Biochemist: The target is a DUF4351 domain-containing protein from Methylococcaceae, possibly just one domain of it: MAKIAIDPKDRPRVKAECLRLLVTLRLDPARSRFISGFIDTYLCLRQEELQVFDHLIHTEFLPTEQEQAMELTTSWKEEGIQLGIQQGIEQGIEQGLKQGFHQGEYHALKRLLTRRFQTLPDEVLARIEAAPIEQLEQWLDNTLDAATLEDVFRSH

The starting design is a 64-residue minibinder: GLSEEELKRKEFLEKAREAFGEAFIEAWKEFRGKESSDESIKKFAKGLIKSALDILDKIEAEFA

The two are predicted to dock like this:
């Protein structure tokens, strides 16, 4: 899902104005939290931008607006922490499985090539280490019937 | 599984999120590439909030 790009210097100010307007409209809590969730989703600020955003709230908002904004931004922080934790777990599991399978295929290919063709050139070692899993599988199959090291890397 | 109320709420949220995302992208295209000012930023923010309220009103009517 593509994020909407806003000039970084404008993002904290846009978010602050959205938040200030939202709290001054005095919507019911459900509508307020729902709309603020959209704003947070599309204006997810980086750490540097958050400092500017916090400064804007504390210097440009009225005290009552600050209290209501603090409640809404606390919801953003909690929801964002939970989403970040879930995304990190999913990415870590996917990356670990991909790396483990690649490592196994690489070692299998290296072992077979070394048994059949003895010393492998450094260029060959670098090539098989960098190759995607699908290509390693093809080269493993080729190693069964190849007459020369060059034949292993011949494409179909 | 989810109750009937939870399913309706989930569908409501998904539809609202999609409609708001489309409105945000269209508003941003109009705002993009112009020099920002306090007035233009406030106008953009006001437009976003009004669009969000209109979207919620329409979707709430559909799910009432």
């Amino acid at each position: 899902m593509a994020k909407i790009a806003i000039d970084p210097k404008d993002r904290p100010r846009v978010k602050a104005e959205c938040l200030r307007l939202l709290v001054t409209l005095r919507l019911d809590p459900a509508r307020s939290r729902f709309i603020s969730g959209f704003i947070d989703t599309y204006l997810c600020l980086r750490q540097e931008e958050l400092q500017v955003f916090d400064h804007l709230i504390h210097t440009e908002f009225l005290p009552t607006e600050q209290e209501q904004a603090m409640e809404l931004t606390t919801s953003w922080k909690e929801e964002g922490i939970q989403l970040g934790i879930q995304q990190g777990i999913e990415q870590g599991i996917e990356q670990g499985l991909k790396q483990g399978f690649h490592q196994g295929e690489y070692h299998a290919l290296k072992r077979l090539l070394t048994r059949r063709f003895q010393t492998l050139p450094d260029e060959v070692l670098a090539r098989i280490e960098a190759a995607p899993i699908e290509q390693l599988e093809q080269w493993l199959d080729n190693t069964l019937d190849a007459a020369t090291l060059e034949d292993v890397f011949r494409s179909h | 599984g989810l109750s009937e109320e939870e399913l309706k709420r989930k569908e409501f949220l998904e539809k609202a999120r999609e409609a708001f995302g489309e409105a945000f992208i269209e508003a941003w295209k109009e705002f993009r590439g112009k020099e920002s000012s306090d007035e233009s930023i406030k106008k953009f923010a006001k437009g976003l909030i009004k669009s969000a309220l209109d979207i919620l009103d329409k979707i709430e009517a559909e799910f009432a």

Where do they meet?

Structural biologist: The binder's first helix lies against target Ile4, Phe34, Phe38 and Tyr42. Its second covers Val14, Cys18, Leu21 and Ile35, with salt bridges to target Arg13 and Arg31. All the structures and binding effects we discuss are computed, so they may be mistaken.

Biochemist: Each candidate is compared with the template, the best design so far. What does L13N do?

Structural biologist: It ranks better and becomes the template. Binder Leu13, in the first helix, rests against target Phe34, and so does Asn13. The side chain is now polar, but that unchanged contact doesn't explain the gain.

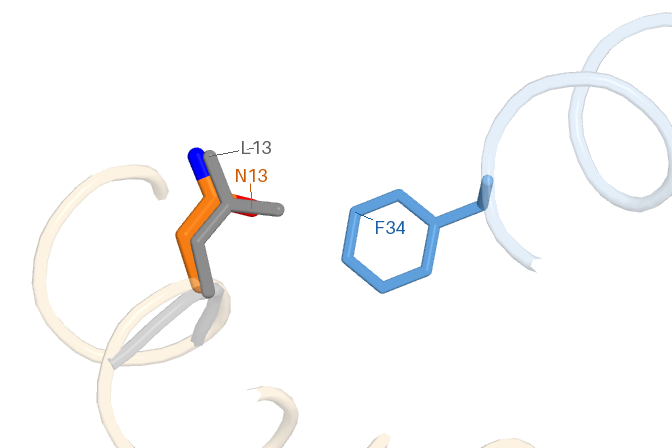
L13N beside target Phe34, with the old side chain in gray, the new one in orange and target residues in blue. Only one of the repeated predictions is pictured each time, with dashes for its possible hydrogen bonds; the description keeps to bonds found in a majority of the models.

Biochemist: What about R17G/L53V?

Structural biologist: The pair is predicted to be helpful, and both changes stay. Binder Arg17 grazes target Phe38 and Tyr42, whereas Gly17 lies near Ile85, Gly88 and Ile89, in a glycine-rich target helix. In the binder's second helix, Val53 touches target Leu27 and Ile35 more lightly than leucine does.

The pose shifts: binder Phe20 leaves target Tyr42, binder Lys10 meets target Leu83, and binder Asn13 hydrogen-bonds to the backbone of target Ile81 and Leu83. Removing the arginine may make room for this, though neither change is seen alone here.

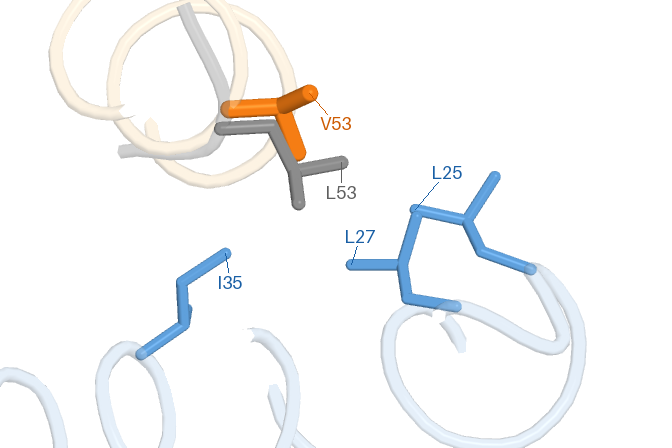
L53V near target Leu25, Leu27 and Ile35, with the old binder laid onto the new pose.

Biochemist: And E14Q/F44E?

Structural biologist: That ranks far worse, so the template stands. Binder Glu14 sits against target Gly84, and binder Phe44 against target Ile6 and Val14. The candidate's pose is too uncertain to read new contacts from. Putting a charge on that hydrophobic patch could be costly, but this pair alone can't assign blame.

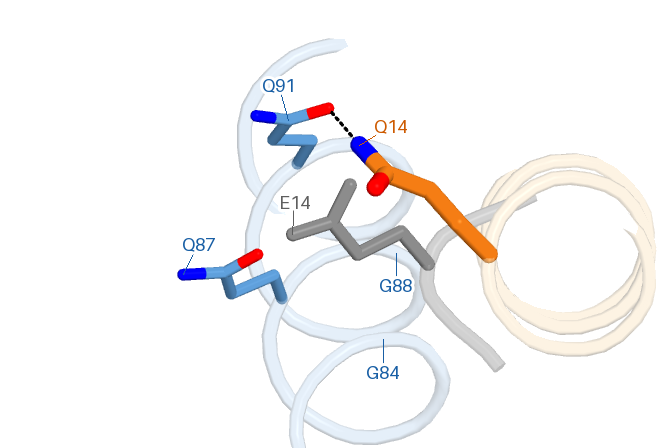
E14Q with target Gly84, Gln87, Gly88 and Gln91.

Biochemist: How does E18I/F20M/I25A fare?

Structural biologist: It ranks about the same and isn't kept. All three lie in the binder's first helix. Ile18 touches target Gly92 and Gln95 but lacks Glu18's backbone hydrogen bond to Gly88. Met20 adds target Phe34 to the Phe38 contact. Ala25 gives up target Ile4, Ile93, Gly96 and Leu97, touching Gly100 instead. Gains and losses may cancel.

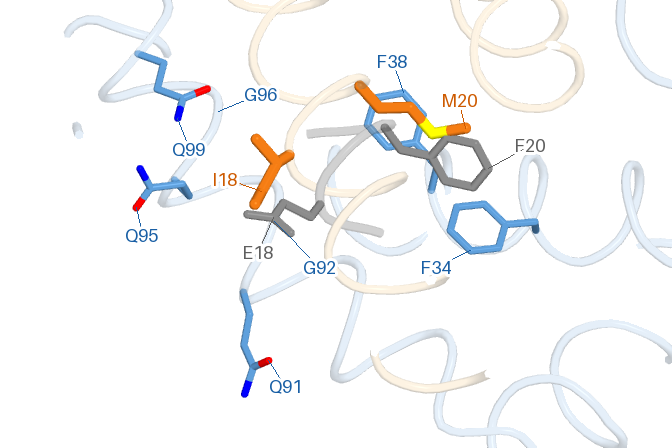
E18I and F20M with target Phe34, Phe38, Gly92 and Gln95.

Biochemist: What happens with E22F?

Structural biologist: It is predicted to be harmless, with no gain, so the template is unchanged. Binder Glu22 contacts target Gly92 and Gln95, with a backbone hydrogen bond to Gly92. The ring lies along Gln95, Gly96 and Gln99 instead, apparently an even trade.

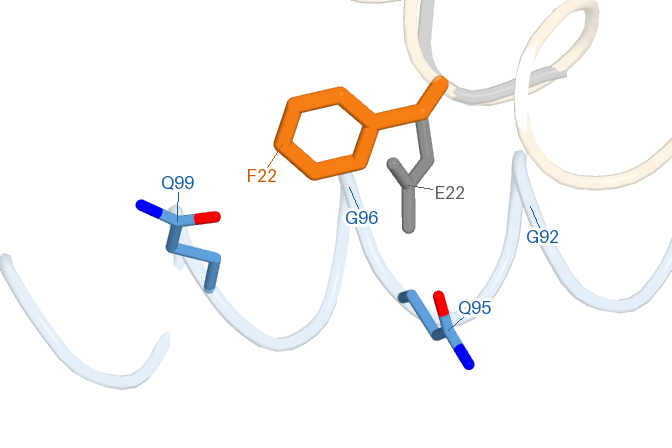
E22F with target Gly92, Gln95, Gly96 and Gln99.

Biochemist: And S36A, in the binder's loop?

Structural biologist: The ranking hardly moves, and serine stays. Its hydrogen bonds to target Lys9 and Asp10 disappear, leaving alanine just brushing Asp10. Water may satisfy those polar groups about as well.

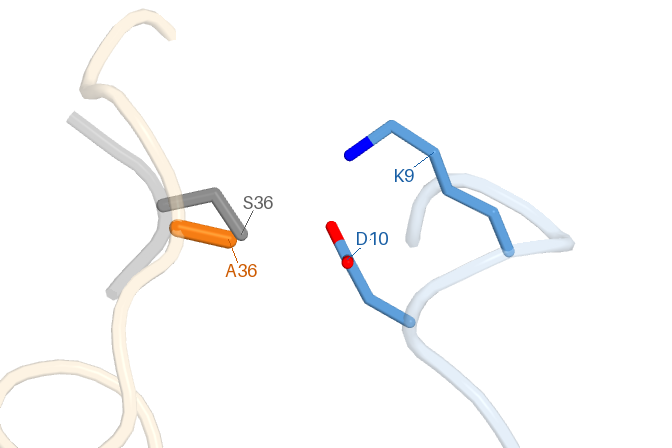
S36A beside target Lys9 and Asp10.

Biochemist: What does A16V/E18V do?

Structural biologist: It is predicted to bind about as well and is set aside. Binder Val16 reaches target Phe38 as well as Phe34. Binder Val18 retains the backbone bond to target Gly88 and spreads from Gly92 onto Gly88 and Gln91. Binder Asn13 loses target Ile85, and the extra hydrophobic contact brings no net benefit.

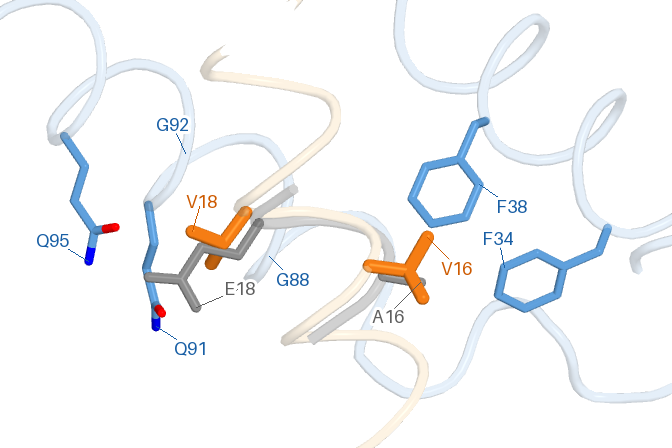
A16V and E18V with target Phe34, Phe38, Gly88, Gln91 and Gly92.

Biochemist: How about G21Y/F44M?

Structural biologist: This is a far poorer predicted binder, and we drop it. Binder Gly21 only skims target Ile89, Gly92 and Ile93, while tyrosine presses against all three and Ile4. Binder Met44 keeps target Ile6 but loses Val14. Binder Asn13's bonds to the target backbone vanish, as does binder Lys10's contact with target Leu83. The tyrosine may wedge the helices apart, though losing Phe44 could also matter.

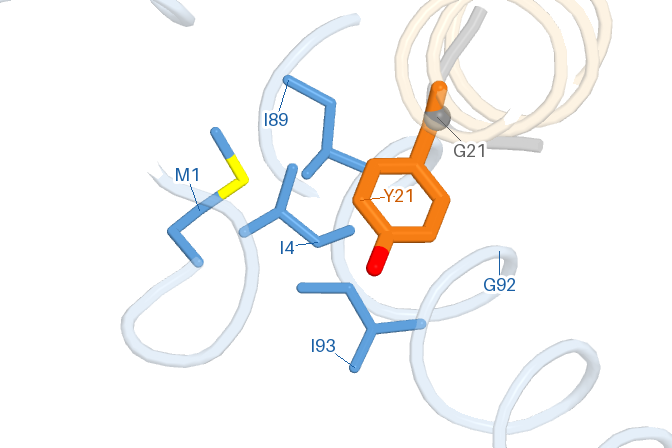
G21Y with target Ile4, Ile89, Gly92 and Ile93.

Biochemist: And E18K/E22L/I59L?

Structural biologist: It is predicted to bind better, and all three enter the template. Binder Lys18 keeps the backbone bond to target Gly88, lies along Gly88, Gln91 and Gly92, and adds a hydrogen bond to Gln95. Binder Leu22 covers target Gly92 and Gln95 without Glu22's backbone bond. Binder residue 59 has no consistent target contact either way. Lysine's long stem and polar tip plausibly suit this glycine and glutamine surface, but no single change can take the credit.

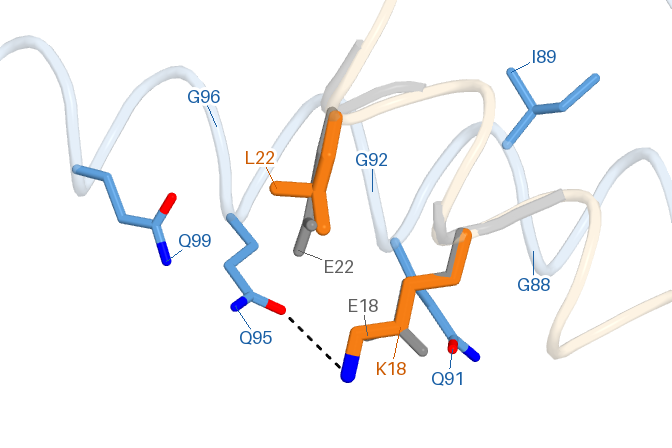
E18K and E22L with target Gly88, Gln91, Gly92 and Gln95.

Biochemist: What does G17I do?

Structural biologist: It ranks far worse, so glycine stays. Binder Gly17 makes a backbone-to-backbone hydrogen bond with target Ile89. Isoleucine loses it and only grazes Phe38 and Tyr42, as arginine does in the starting design. Binder Asn13 and Lys10 also lose their hold around target Leu83. I infer that a bulky side chain here prevents the helices from approaching closely.

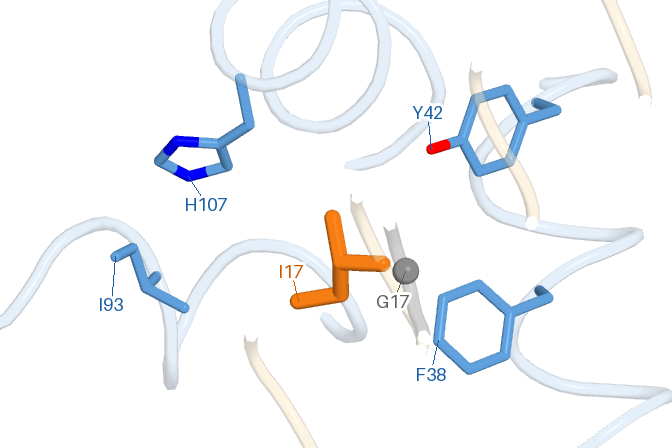
G17I near target Phe38, Tyr42 and Ile93, with the old binder laid onto the new pose.

Biochemist: What about E14Q by itself?

Structural biologist: It is predicted to be harmless but no better, and isn't adopted. Binder Gln14 stays against target Gly84 and adds a hydrogen bond to Gln87. That points to F44E as the trouble in the earlier pair, although the template has changed since.

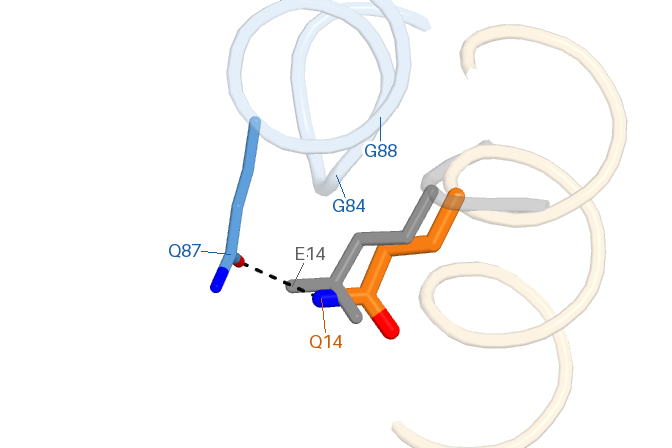
E14Q with target Gly84, Gln87 and Gly88.

Biochemist: And F24L?

Structural biologist: That gives a better predicted binder, our new template. Binder Phe24 touches target Ile6, Tyr42 and Ile93; leucine keeps the latter two and exchanges Ile6 for Ile4. Binder Phe31 now reaches target Ile6, binder Phe20 meets target Ile89, and binder Asn13 adds a hydrogen bond to the backbone of target Gly80. The smaller hydrophobic side chain seems to let its neighbours settle in.

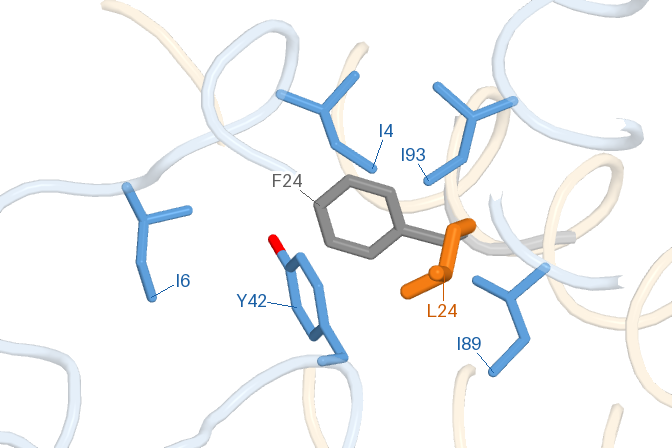
F24L among target Ile4, Ile6, Tyr42, Ile89 and Ile93.

Biochemist: How does L22F compare?

Structural biologist: It ranks level with the template, which keeps leucine. Binder Phe22 holds target Gly92 and Gln95 and adds Gly96. Phenylalanine matches glutamate here too, so the position appears tolerant.

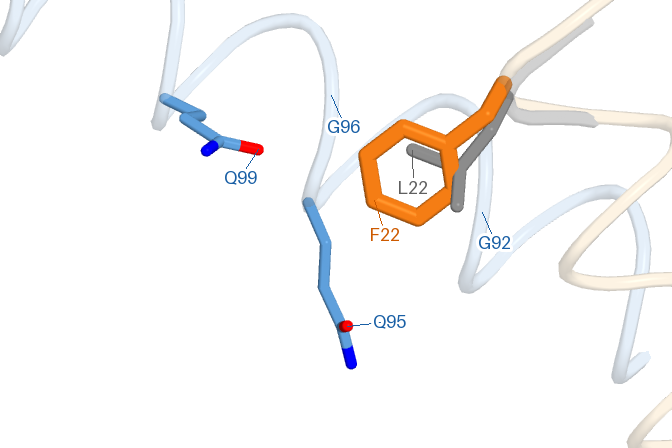
L22F with target Gly92, Gln95, Gly96 and Gln99.

Biochemist: What about E6M/I25Y/L56E?

Structural biologist: Predicted binding is essentially unchanged, and none is carried forward. Binder Met6 rests on target Leu83, which glutamate hardly reaches. Binder Tyr25 keeps target Gly96 and Leu97 but loses Ile4 and Ile93. In the second helix, binder Glu56 retains target Arg31 and Phe34, trading Ile35 for a salt bridge to Arg31. The new interactions may offset the lost hydrophobic ones.

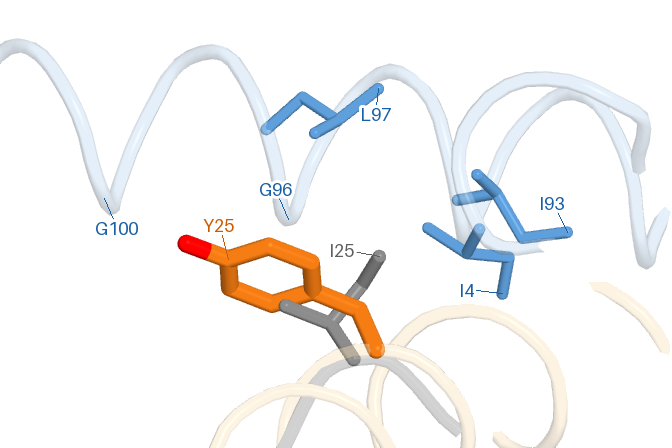
I25Y with target Ile4, Ile93, Gly96 and Leu97.

Biochemist: And L56K?

Structural biologist: It is predicted to be harmful, so leucine stays. Like glutamate, binder Lys56 touches target Arg31 and Phe34 and loses Ile35, but it places a positive charge beside the arginine, probably with nothing to repay the lost packing. Binder Asn13 also leaves target Phe34, and binder Leu48 leaves target Cys18.

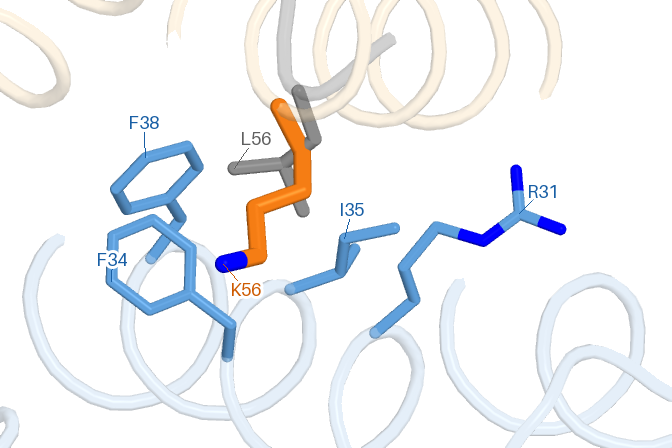
L56K with target Arg31, Phe34, Ile35 and Phe38.

Biochemist: How does F20M/D38K/K42R do?

Structural biologist: It ranks worse and is discarded. Binder Met20 keeps target Phe38 but loses Ile89. Binder Asp38's salt bridge to target Arg13 gives way to Lys38's like charge, though the lysine pairs with target Glu60. Binder Arg42 adds a salt bridge to target Glu17, which Lys42 only rests against. Binder Asn13 loses its bond to target Gly80. Repulsion is a reasonable suspect, since Met20 is tolerated in an earlier combination, but the changes aren't separated.

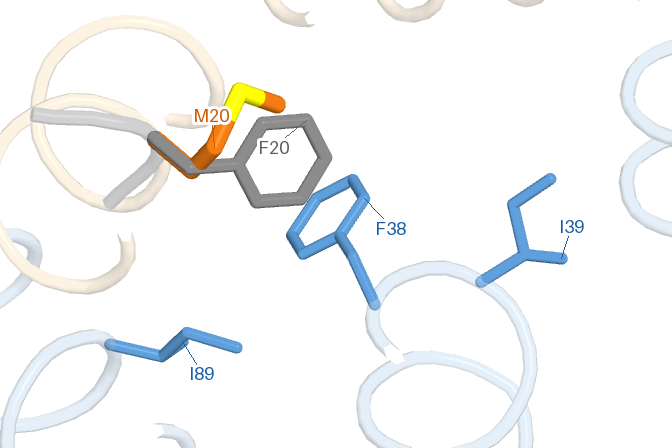
F20M with target Phe38, Ile39 and Ile89.

Biochemist: Which design comes out best overall?

Structural biologist: The template carrying L13N, R17G, E18K, E22L, F24L, L53V and I59L. It ranks far better than the start, and its interface is predicted with confidence.

Its sequence is: GLSEEELKRKEFNEKAGKAFGLALIEAWKEFRGKESSDESIKKFAKGLIKSAVDILDKLEAEFA

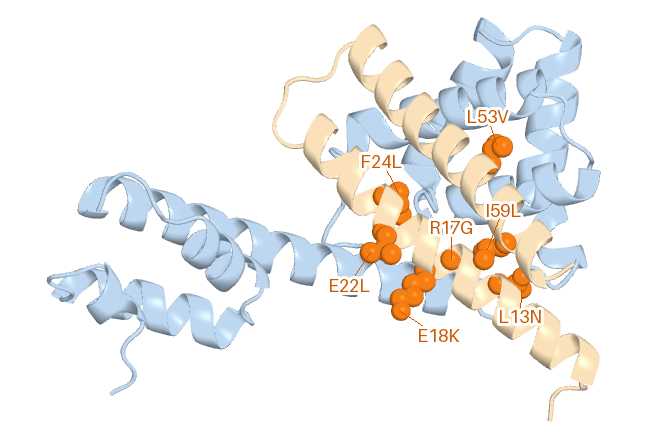
The whole final complex, with the target pale blue, the binder pale orange and side chains that differ from the start as orange spheres.

Biochemist: So what does this target want from a binder?

Structural biologist: The predictions favor a close fit against its glycine-rich helix. That means glycine at binder position 17, probably also at 21, and Asn13 bonding to the backbone of target Gly80, Ile81 and Leu83. Lys18 and Leu22 fit along that helix, though both positions tolerate alternatives.

They also favor hydrophobic side chains on the hydrophobic patches: leucine over phenylalanine at binder position 24, binder Phe20 against target Phe38 and Ile89, binder Phe44 against target Ile6 and Val14, and binder Leu56 against target Phe34 and Ile35. Acidic binder residues complement the target's arginines, with Asp38 facing Arg13, and Asp57 and Glu60 facing Arg31.

The things to avoid appear to be bulk where the helices meet, charge at binder position 44, and positive side chains beside those arginines. Extra contacts alone often leave predicted binding unchanged.